# Designing an antibody interface for the phosphocarrier protein HPr

The surface of HPr covered by this antibody Fv runs from a group of helical leucines and valines across to the more polar edge of a β-sheet. HPr is a small bacterial protein that relays phosphate during sugar uptake.

Target sequence: MVSRIIEITNKSGLHVRPAARLSKAAEHCSSKVEIVYEGTVINAKSLLNIVSKAIAKGTEVELRCTGTNEEEDLEYMAEAFQNLE

Starting design: VH: DVQLQESGPSLVKPSQTLSLTCSVTGDSLSNLISSWIRKFPGNRLEYMGYVLSSGYIDYNPSLKSRISITRDTSKNQYYLDLNSVTTEDTATYYCANGLFDYWGQGTLVTVSA VL: DIVLTQSPATLSVTPGNSVSLSCRASQSVSNFLHWYQQKSHESPRLLIKYATQRASGIPSRFRGRGRGTRFRLSINSVETEDFGMYFCQQIYDSPVTFGGGTKLEIK

The two are predicted to dock like this:
């Protein structure tokens, strides 16, 4: 398992559209992809999980990847966070 | 408050397409996650899928080859098409919105020759 | 698919007494577990969201607890209007799944 702290920088935060882009990016990963926020483990492959917490701009979350390709998948997902609108 | 109402035929023949409409009032579809759920005889609930305002769709893998969920934001309606039905598709069909906060009344659809 | 197992299948209770319903997940669903009530000829009604949070308008006699794989719904001082079916639901992983239900009936 590898992890990284990510600050949410896009204007709308993890609203429906950015959440859909993150879940789609996570589906491309072979790793288990999780977002940890306020003690809750969020399944990043689930749009419903991501939107349920209404995570706003300026919030820090832990991006966690577990699997054979965990380091590659962590970088891929971190980049996906950077490209949110 | 958001209100949902299912409409469509109550009887469908095997091998036909089951087509239902959900009419939404109290909020725009553009603000909602729009889903379909069904309840079989014997009280088993099954999630069918959802559609977003953007057109993004998630389908239950068990239905993926037969299901289509579409929407018409100008009418504030969304739709279920289930192809090639059998008697095992007999169920009460519900539309639901948000994170399953709002449910329609449900409509019983019987698949019978 | 994540399987949710509810127990007991049927629970008979005298109004005024308290009950506890169980939902167990085949793998962790974190706190993404909801509870619904469904009375005869009605649609499901959301009672508890995210394992512990009462939905709007839900009386305080309904309380949820649990995390991960084990969840409970408690109803303190059951009222006659509380009889019906109770379902748990997970939205942690696709597809969304429901438990088989617990029927709460008058003793």
């Amino acid at each position: 398992m590898v992890s990284r702290i990510i600050e949410i920088t896009n204007k709308s935060g993890l609203h429906v559209r950015p959440a859909a882009r993150l879940s789609k990016a996570a589906e491309h990963c072979s790793s288990k992809v999780e977002i940890v926020y306020e003690g809750t483990v969020i399944n990043a492959k689930s749009l419903l999980n991501i939107v349920s917490k209404a995570i706003a701009k300026g919030t820090e979350v832990e991006l966690r990847c577990t699997g054979t390709n965990e380091e590659e998948d962590l970088e891929y997902m971190a980049e996906a966070f950077q490209n949110l609108e | 408050d958001v209100q949902l109402q299912e409409s469509g035929p109550s009887l469908v023949k095997p091998s036909q397409t089951l087509s239902l409409t959900c009419s939404v009032t109290g909020d725009s579809l553009s603000n909602l996650i729009s889903s379909w759920i069904r309840k079989f005889p014997g009280n088993r609930l099954e999630y069918m899928g959802y559609v977003l305002s953007s057109g993004y769709i998630d389908y239950n893998p068990s239905l993926k080859s037969r299901i289509s969920i579409t929407r018409d934001t100008s009418k504030n309606q969304y739709y279920l098409d289930l192809n090639s039905v059998t008697t095992e598709d007999t169920a009460t069909y519900y539309c639901a919105n948000g994170l399953f906060d709002y449910w329609g009344q449900g409509t019983l659809v019987t698949v019978s020759a | 698919d994540i399987v949710l197992t509810q127990s007991p299948a049927t629970l008979s209770v005298t109004p005024g007494n308290s009950v506890s319903l169980s939902c167990r997940a085949s793998q962790s669903v974190s706190n993404f577990l909801h509870w619904y009530q469904q009375k005869s000829h009605e649609s499901p009604r959301l009672l508890i969201k995210y394992a512990t949070q009462r939905a709007s308008g839900i009386p305080s006699r309904f309380r949820g607890r649990g995390r991960g794989t084990r969840f409970r719904l408690s109803i303190n001082s059951v009222e006659t209007e509380d009889f019906g079916m109770y379902f748990c639901q997970q939205i942690y992983d696709s597809p969304v799944t429901f438990g088989g239900g617990t029927k709460l009936e008058i003793k």

Positions are numbered sequentially along each chain, without an antibody numbering scheme. Binder residues are labelled heavy or light, and all others belong to the target. Every structure here is predicted, and every outcome is computed from those structures rather than measured.

At the start, heavy I33, Y50, L99 and F100 surround target L48, while heavy L52 and Y56 reach L47. The light chain covers the strand from T40 to N43 and the helix bearing N49, S52 and K53. Each round is compared with the template, the best design up to that point.

## 1. Light position 93

The edit D to G at position 93, in light CDR3, has a positive predicted effect. The aspartate forms a hydrogen bond with N43, whereas glycine only grazes it, but the backbone of light I91 gains a bond to N49. A smaller, more flexible residue may let the loop settle against the target. This design becomes the template.

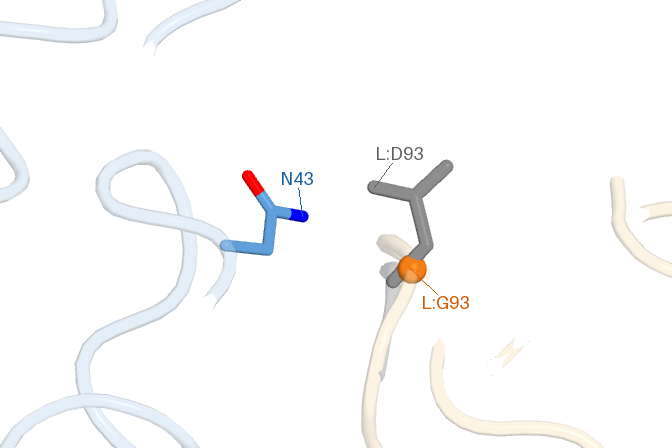
Light D to G at position 93 beside target N43, with the old side chain in gray, the new residue in orange and the target in blue. Dashes in these pictures mark polar contacts in a single prediction; the text follows the consensus of the predictions, so the two can differ.

## 2. Light position 92

Changing Y to A at position 92 of the same loop brings a large predicted loss. The tyrosine bonds to E34, rests against N43 and also binds N43 through its backbone. With alanine, the complex cannot be modelled reliably, which suggests that the ring helps anchor the loop on the strands. The template is unchanged.

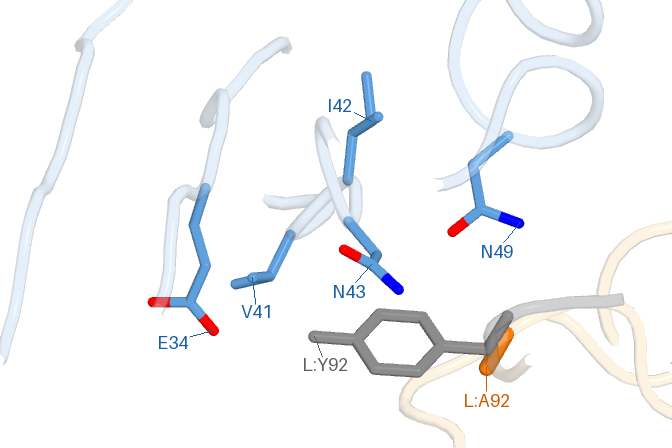
Light Y to A at position 92, with target E34, V41, I42, N43 and N49.

## 3. Heavy position 31 and light position 30

Two CDR1 edits, heavy N to L at position 31 and light S to I at position 30, together rank far lower. In the template, heavy N31 only brushes V16, while light S30 lies against V41 and bonds to its backbone. The variant has no dependable binding geometry and is discarded. Isoleucine lacks the hydroxyl that suits an exposed strand edge, a plausible cause, although neither edit is tested alone.

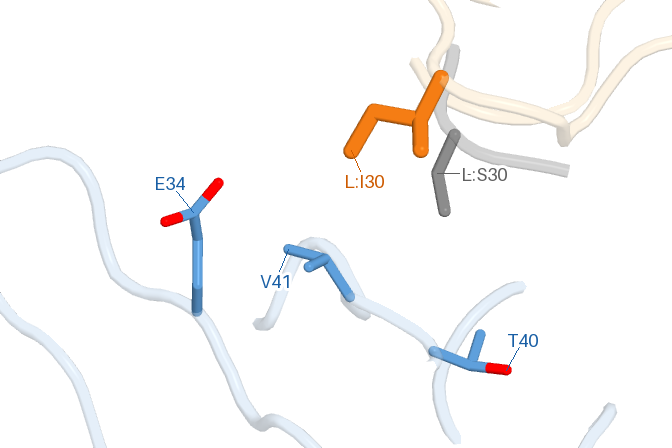
Light S to I at position 30, with target E34, T40 and V41.

## 4. Heavy position 55

The edit G to E at position 55, in heavy CDR2, is computed to be favorable. Glycine has no lasting contact, whereas the glutamate's backbone bonds to K24. Neighboring heavy Y56 now lies against A20 and K24, although light I91 loses its backbone bond to S46. No salt bridge appears, so the benefit may come from how the loop sits on this helix. The edit is carried forward.

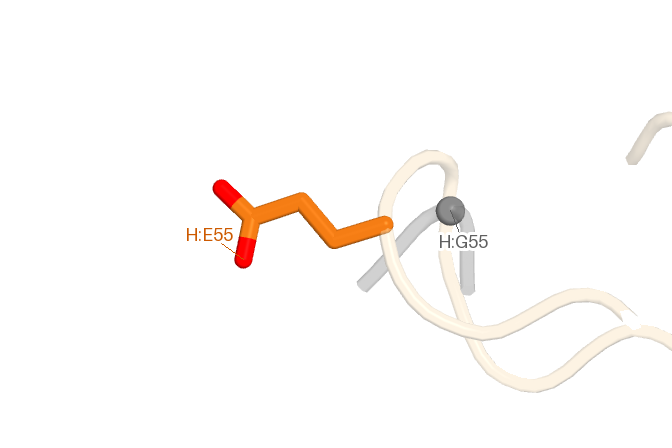
Heavy G to E at position 55, with the old binder laid onto the new pose and no target residue near enough to draw.

## 5. Heavy position 100

With F to I at position 100, in heavy CDR3, the design ranks lower. Phenylalanine reaches L48, but the shorter, branched isoleucine keeps no steady hold on the target. Hydrophobicity alone appears insufficient here, and the template retains phenylalanine.

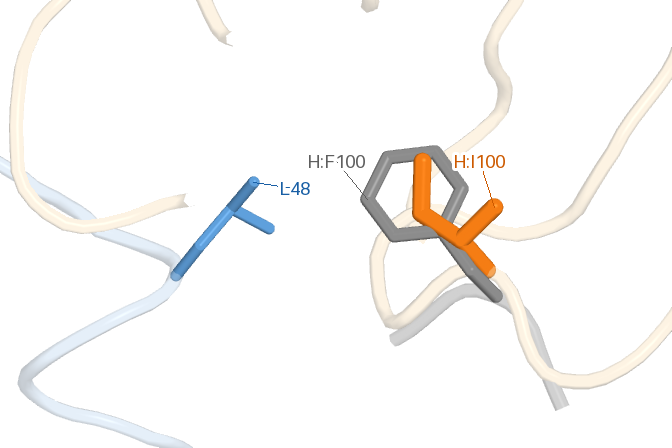
Heavy F to I at position 100, with target L48.

## 6. Heavy position 50

The edit Y to W at position 50, in heavy CDR2, is predicted to be neutral. Both rings cover L47 and L48, so the leucine pair seems to accept either aromatic. Heavy F100 loses its contact with L48, which cautions against attributing round 5 to that contact alone. Tyrosine stays.

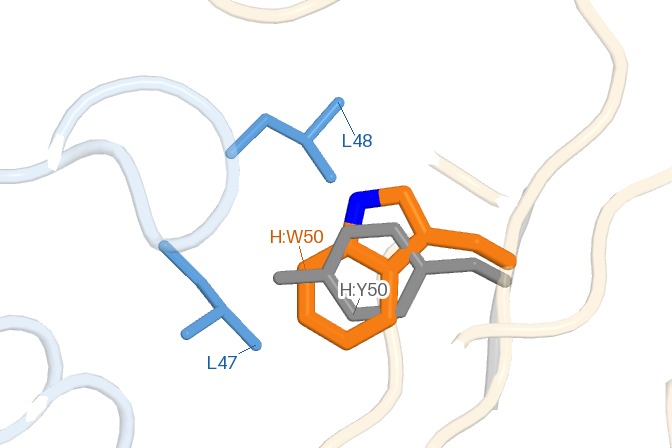
Heavy Y to W at position 50, with target L47 and L48.

## 7. Heavy position 52

For L to Q at position 52, also in heavy CDR2, the predicted effect is negative. Leucine meets V16, and glutamine meets both V16 and L47. The added contact may be a poor trade, because a polar amide gives up water without finding a bonding partner among these nonpolar side chains. Leucine is kept.

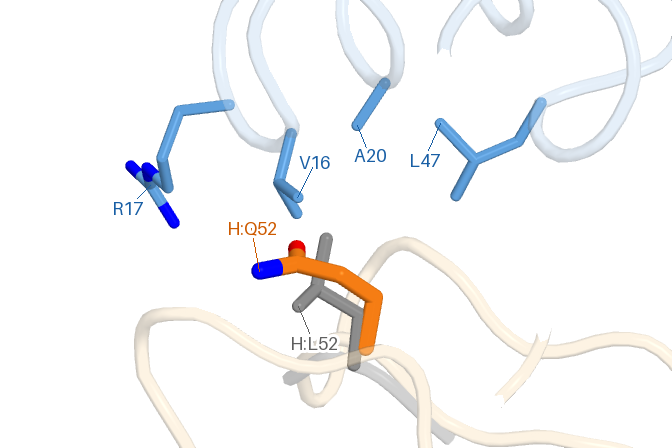
Heavy L to Q at position 52, with target V16, R17, A20 and L47.

## 8. Heavy position 29 and light position 31

Combining heavy L to V at position 29 with light N to D at position 31 leaves the ranking essentially level. Neither residue at heavy 29 engages the target consistently. In light CDR1, the asparagine skims T40 and K53, while aspartate forms a salt bridge with K53. Desolvation costs or the accompanying edit could offset that attraction. The pair is not adopted.

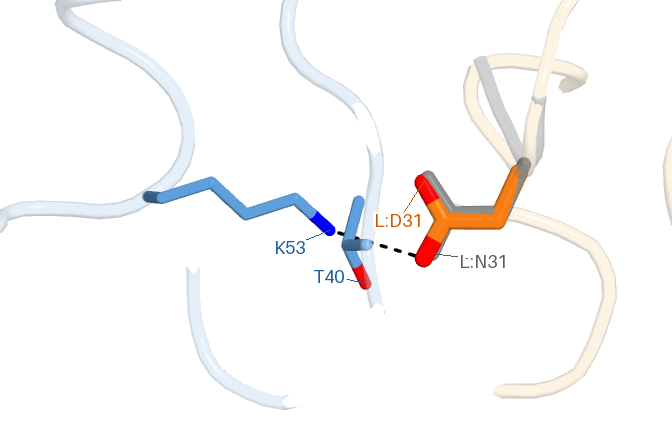
Light N to D at position 31, with target T40 and K53.

## 9. Heavy position 50

The edit Y to R at position 50 is computed to be strongly unfavorable. Arginine keeps the tyrosine's contact with L48 but gives up L47. Heavy I33 also leaves L48 and light F32 leaves K53, although light I91 regains its bond to S46. Since tryptophan is tolerated, the likely problem is a charge replacing an aromatic face beside the leucines. The template stands.

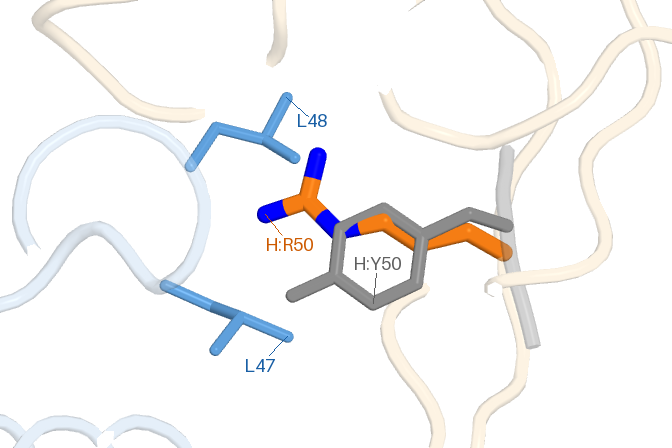
Heavy Y to R at position 50, with target L47 and L48.

## 10. Light position 91

Exchanging I to L at position 91, in light CDR3, produces no appreciable predicted change. Isoleucine lies loosely near S46, L48 and N49, and leucine makes a backbone bond to N49. Either isomer seems to fit, and isoleucine remains.

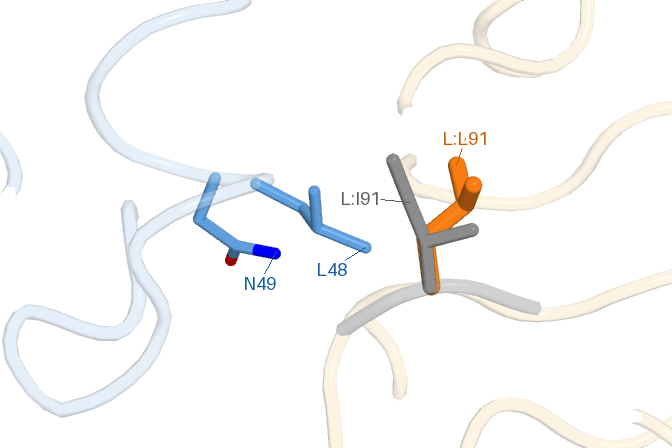
Light I to L at position 91, with target L48 and N49.

## 11. Heavy position 100 and light position 93

Heavy F to L at position 100, together with light G to L at position 93, gives a large predicted loss. The heavy leucine fails to hold L48 as phenylalanine does, and the light leucine, like glycine, scarcely meets N43. Lost reach and added bulk could both contribute, but their shares are unknown. Both edits are dropped.

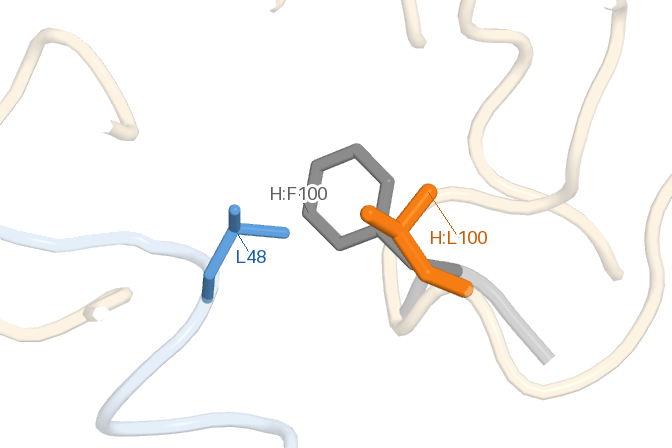
Heavy F to L at position 100, with target L48.

## 12. Light position 32

After F to V at position 32, in light CDR1, the design ranks far lower. The ring spans T40, I42, N49 and K53, bridging strand and helix, whereas valine makes only glancing contact with T40, V41 and N49. New contacts from heavy L99 to V51 and from light N31 to T40 do not compensate. This site appears to need a broad side chain, and phenylalanine stays.

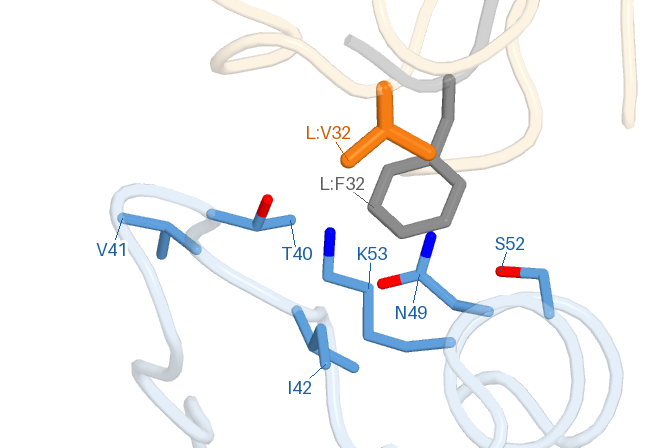
Light F to V at position 32, with target T40, V41, I42, N49, S52 and K53.

## 13. Light position 92

The computed effect of Y to W at position 92 is negligible. Tryptophan preserves the packing and backbone bond at N43 and extends over V41 and I42, while light F32 loses T40. Set beside the alanine result, this suggests that a large ring matters more than its exact identity. The template keeps tyrosine.

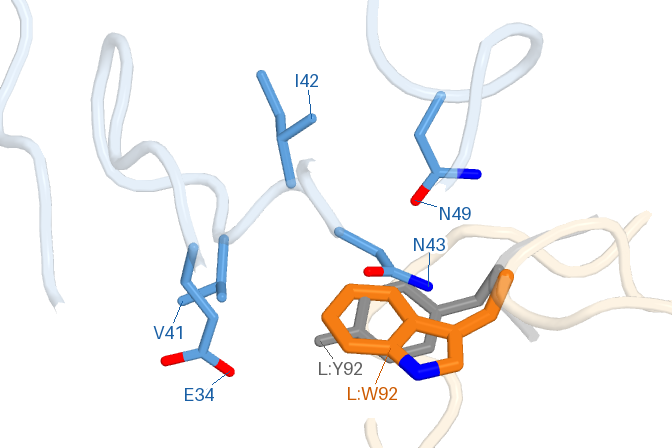
Light Y to W at position 92, with target E34, V41, I42, N43 and N49.

## 14. Heavy position 100 and light position 93

Pairing heavy F to V at position 100 with light G to T at position 93 has a strongly negative predicted effect. Valine loses the contact with L48, and threonine engages N43 no better than glycine. The edits cannot be separated, but all three aliphatic replacements at heavy 100 lack a stable target contact. Neither edit is retained.

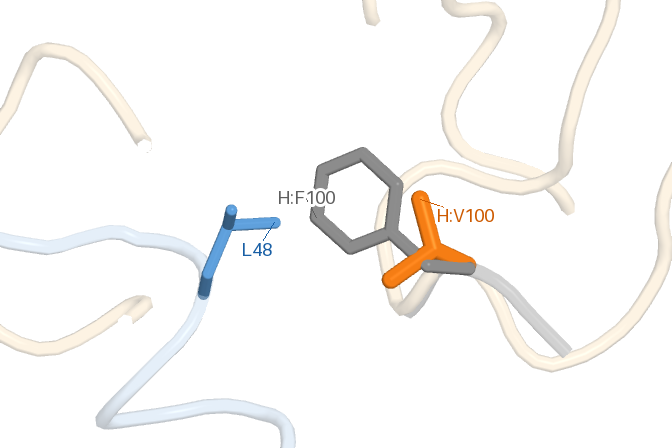
Heavy F to V at position 100, with target L48.

## 15. Heavy positions 33 and 53

With heavy I to F at position 33 and S to R at position 53, the design ranks about the same. In CDR1, phenylalanine adds V51 to the isoleucine's contacts with L47 and L48. In CDR2, arginine reaches V16 but puts a positive charge near R17, which serine only brushes. Heavy Y56 gains V16 and L47 while losing K24, and heavy Y50 loses L47. Added packing may be offset by repulsion and these lost contacts. The template is unchanged.

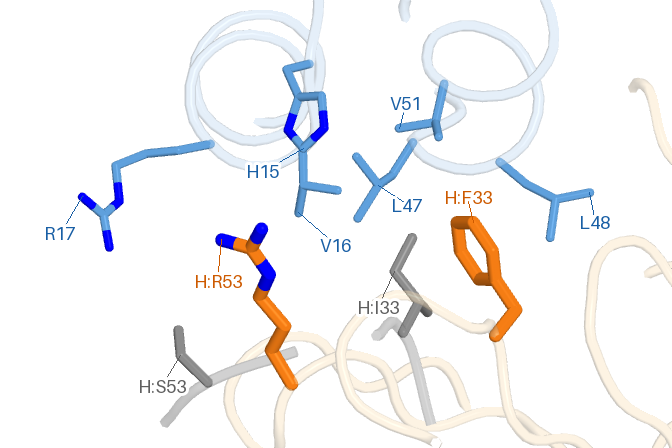
Heavy I to F at position 33 and S to R at position 53, with target H15, V16, R17, L47, L48 and V51.

## 16. Heavy position 32 and light position 31

Heavy L to P at position 32 and light N to D at position 31 yield a predicted gain. Neither residue at heavy 32 has a persistent target contact. The light aspartate replaces faint contacts with a hydrogen bond to T40 and a salt bridge to K53, while light F32 loses T40. The same salt bridge accompanies no gain in round 8, so it cannot simply take the credit. Proline may help shape heavy CDR1, but the contacts do not establish this. Both edits are carried forward.

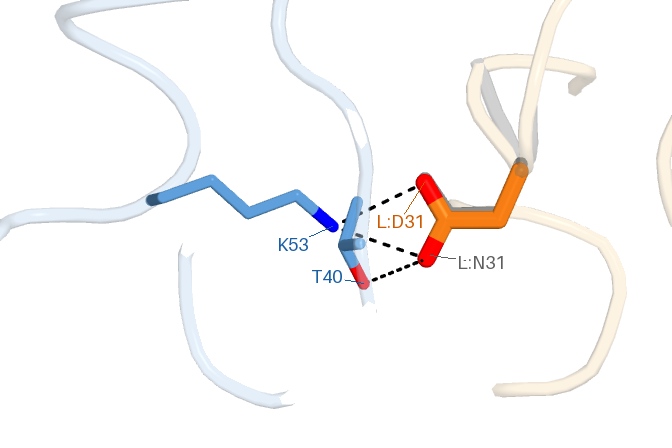
Light N to D at position 31, with target T40 and K53.

## What the predictions favor on HPr

The design from round 16 is the best overall, ranking far higher than the start with a confidently predicted interface. It carries heavy P32 and E55 and light D31 and G93.

Final design: VH: DVQLQESGPSLVKPSQTLSLTCSVTGDSLSNPISSWIRKFPGNRLEYMGYVLSSEYIDYNPSLKSRISITRDTSKNQYYLDLNSVTTEDTATYYCANGLFDYWGQGTLVTVSA VL: DIVLTQSPATLSVTPGNSVSLSCRASQSVSDFLHWYQQKSHESPRLLIKYATQRASGIPSRFRGRGRGTRFRLSINSVETEDFGMYFCQQIYGSPVTFGGGTKLEIK

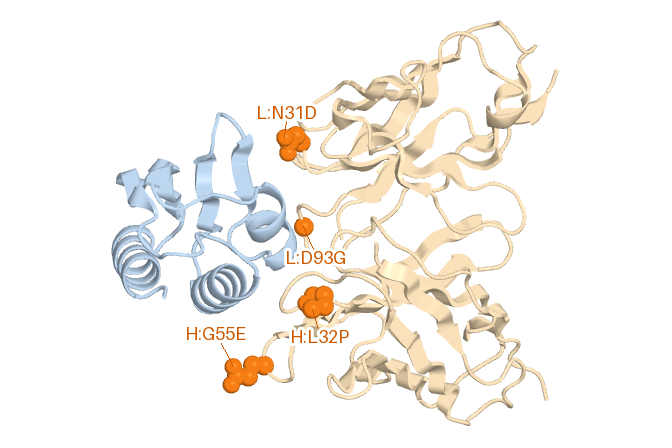
The final complex, with the target in pale blue, the binder in pale orange and side chains that differ from the start as orange spheres.

On the helical patch of V16, L47 and L48, the predictions favor nonpolar cover: an aromatic at heavy 50, leucine at heavy 52 and a hydrophobic residue at heavy 33. Phenylalanine is preferred at heavy 100, although its direct contact does not persist in the final model. Heavy E55 and Y56 extend the interface to A20 and K24.

Along the strand and adjoining helix, the predictions favor large rings at light 32 and 92, with glycine at light 93. Polar partners suit the margin, where light S30 bonds to the backbone of V41 and light D31 meets T40 and K53, though neither contribution is isolated. The changes to avoid are shrinking the rings at light 32, light 92 or heavy 100, placing charged or polar side chains against the hydrophobic patch and, less certainly, adding bulk at light 30 or 93.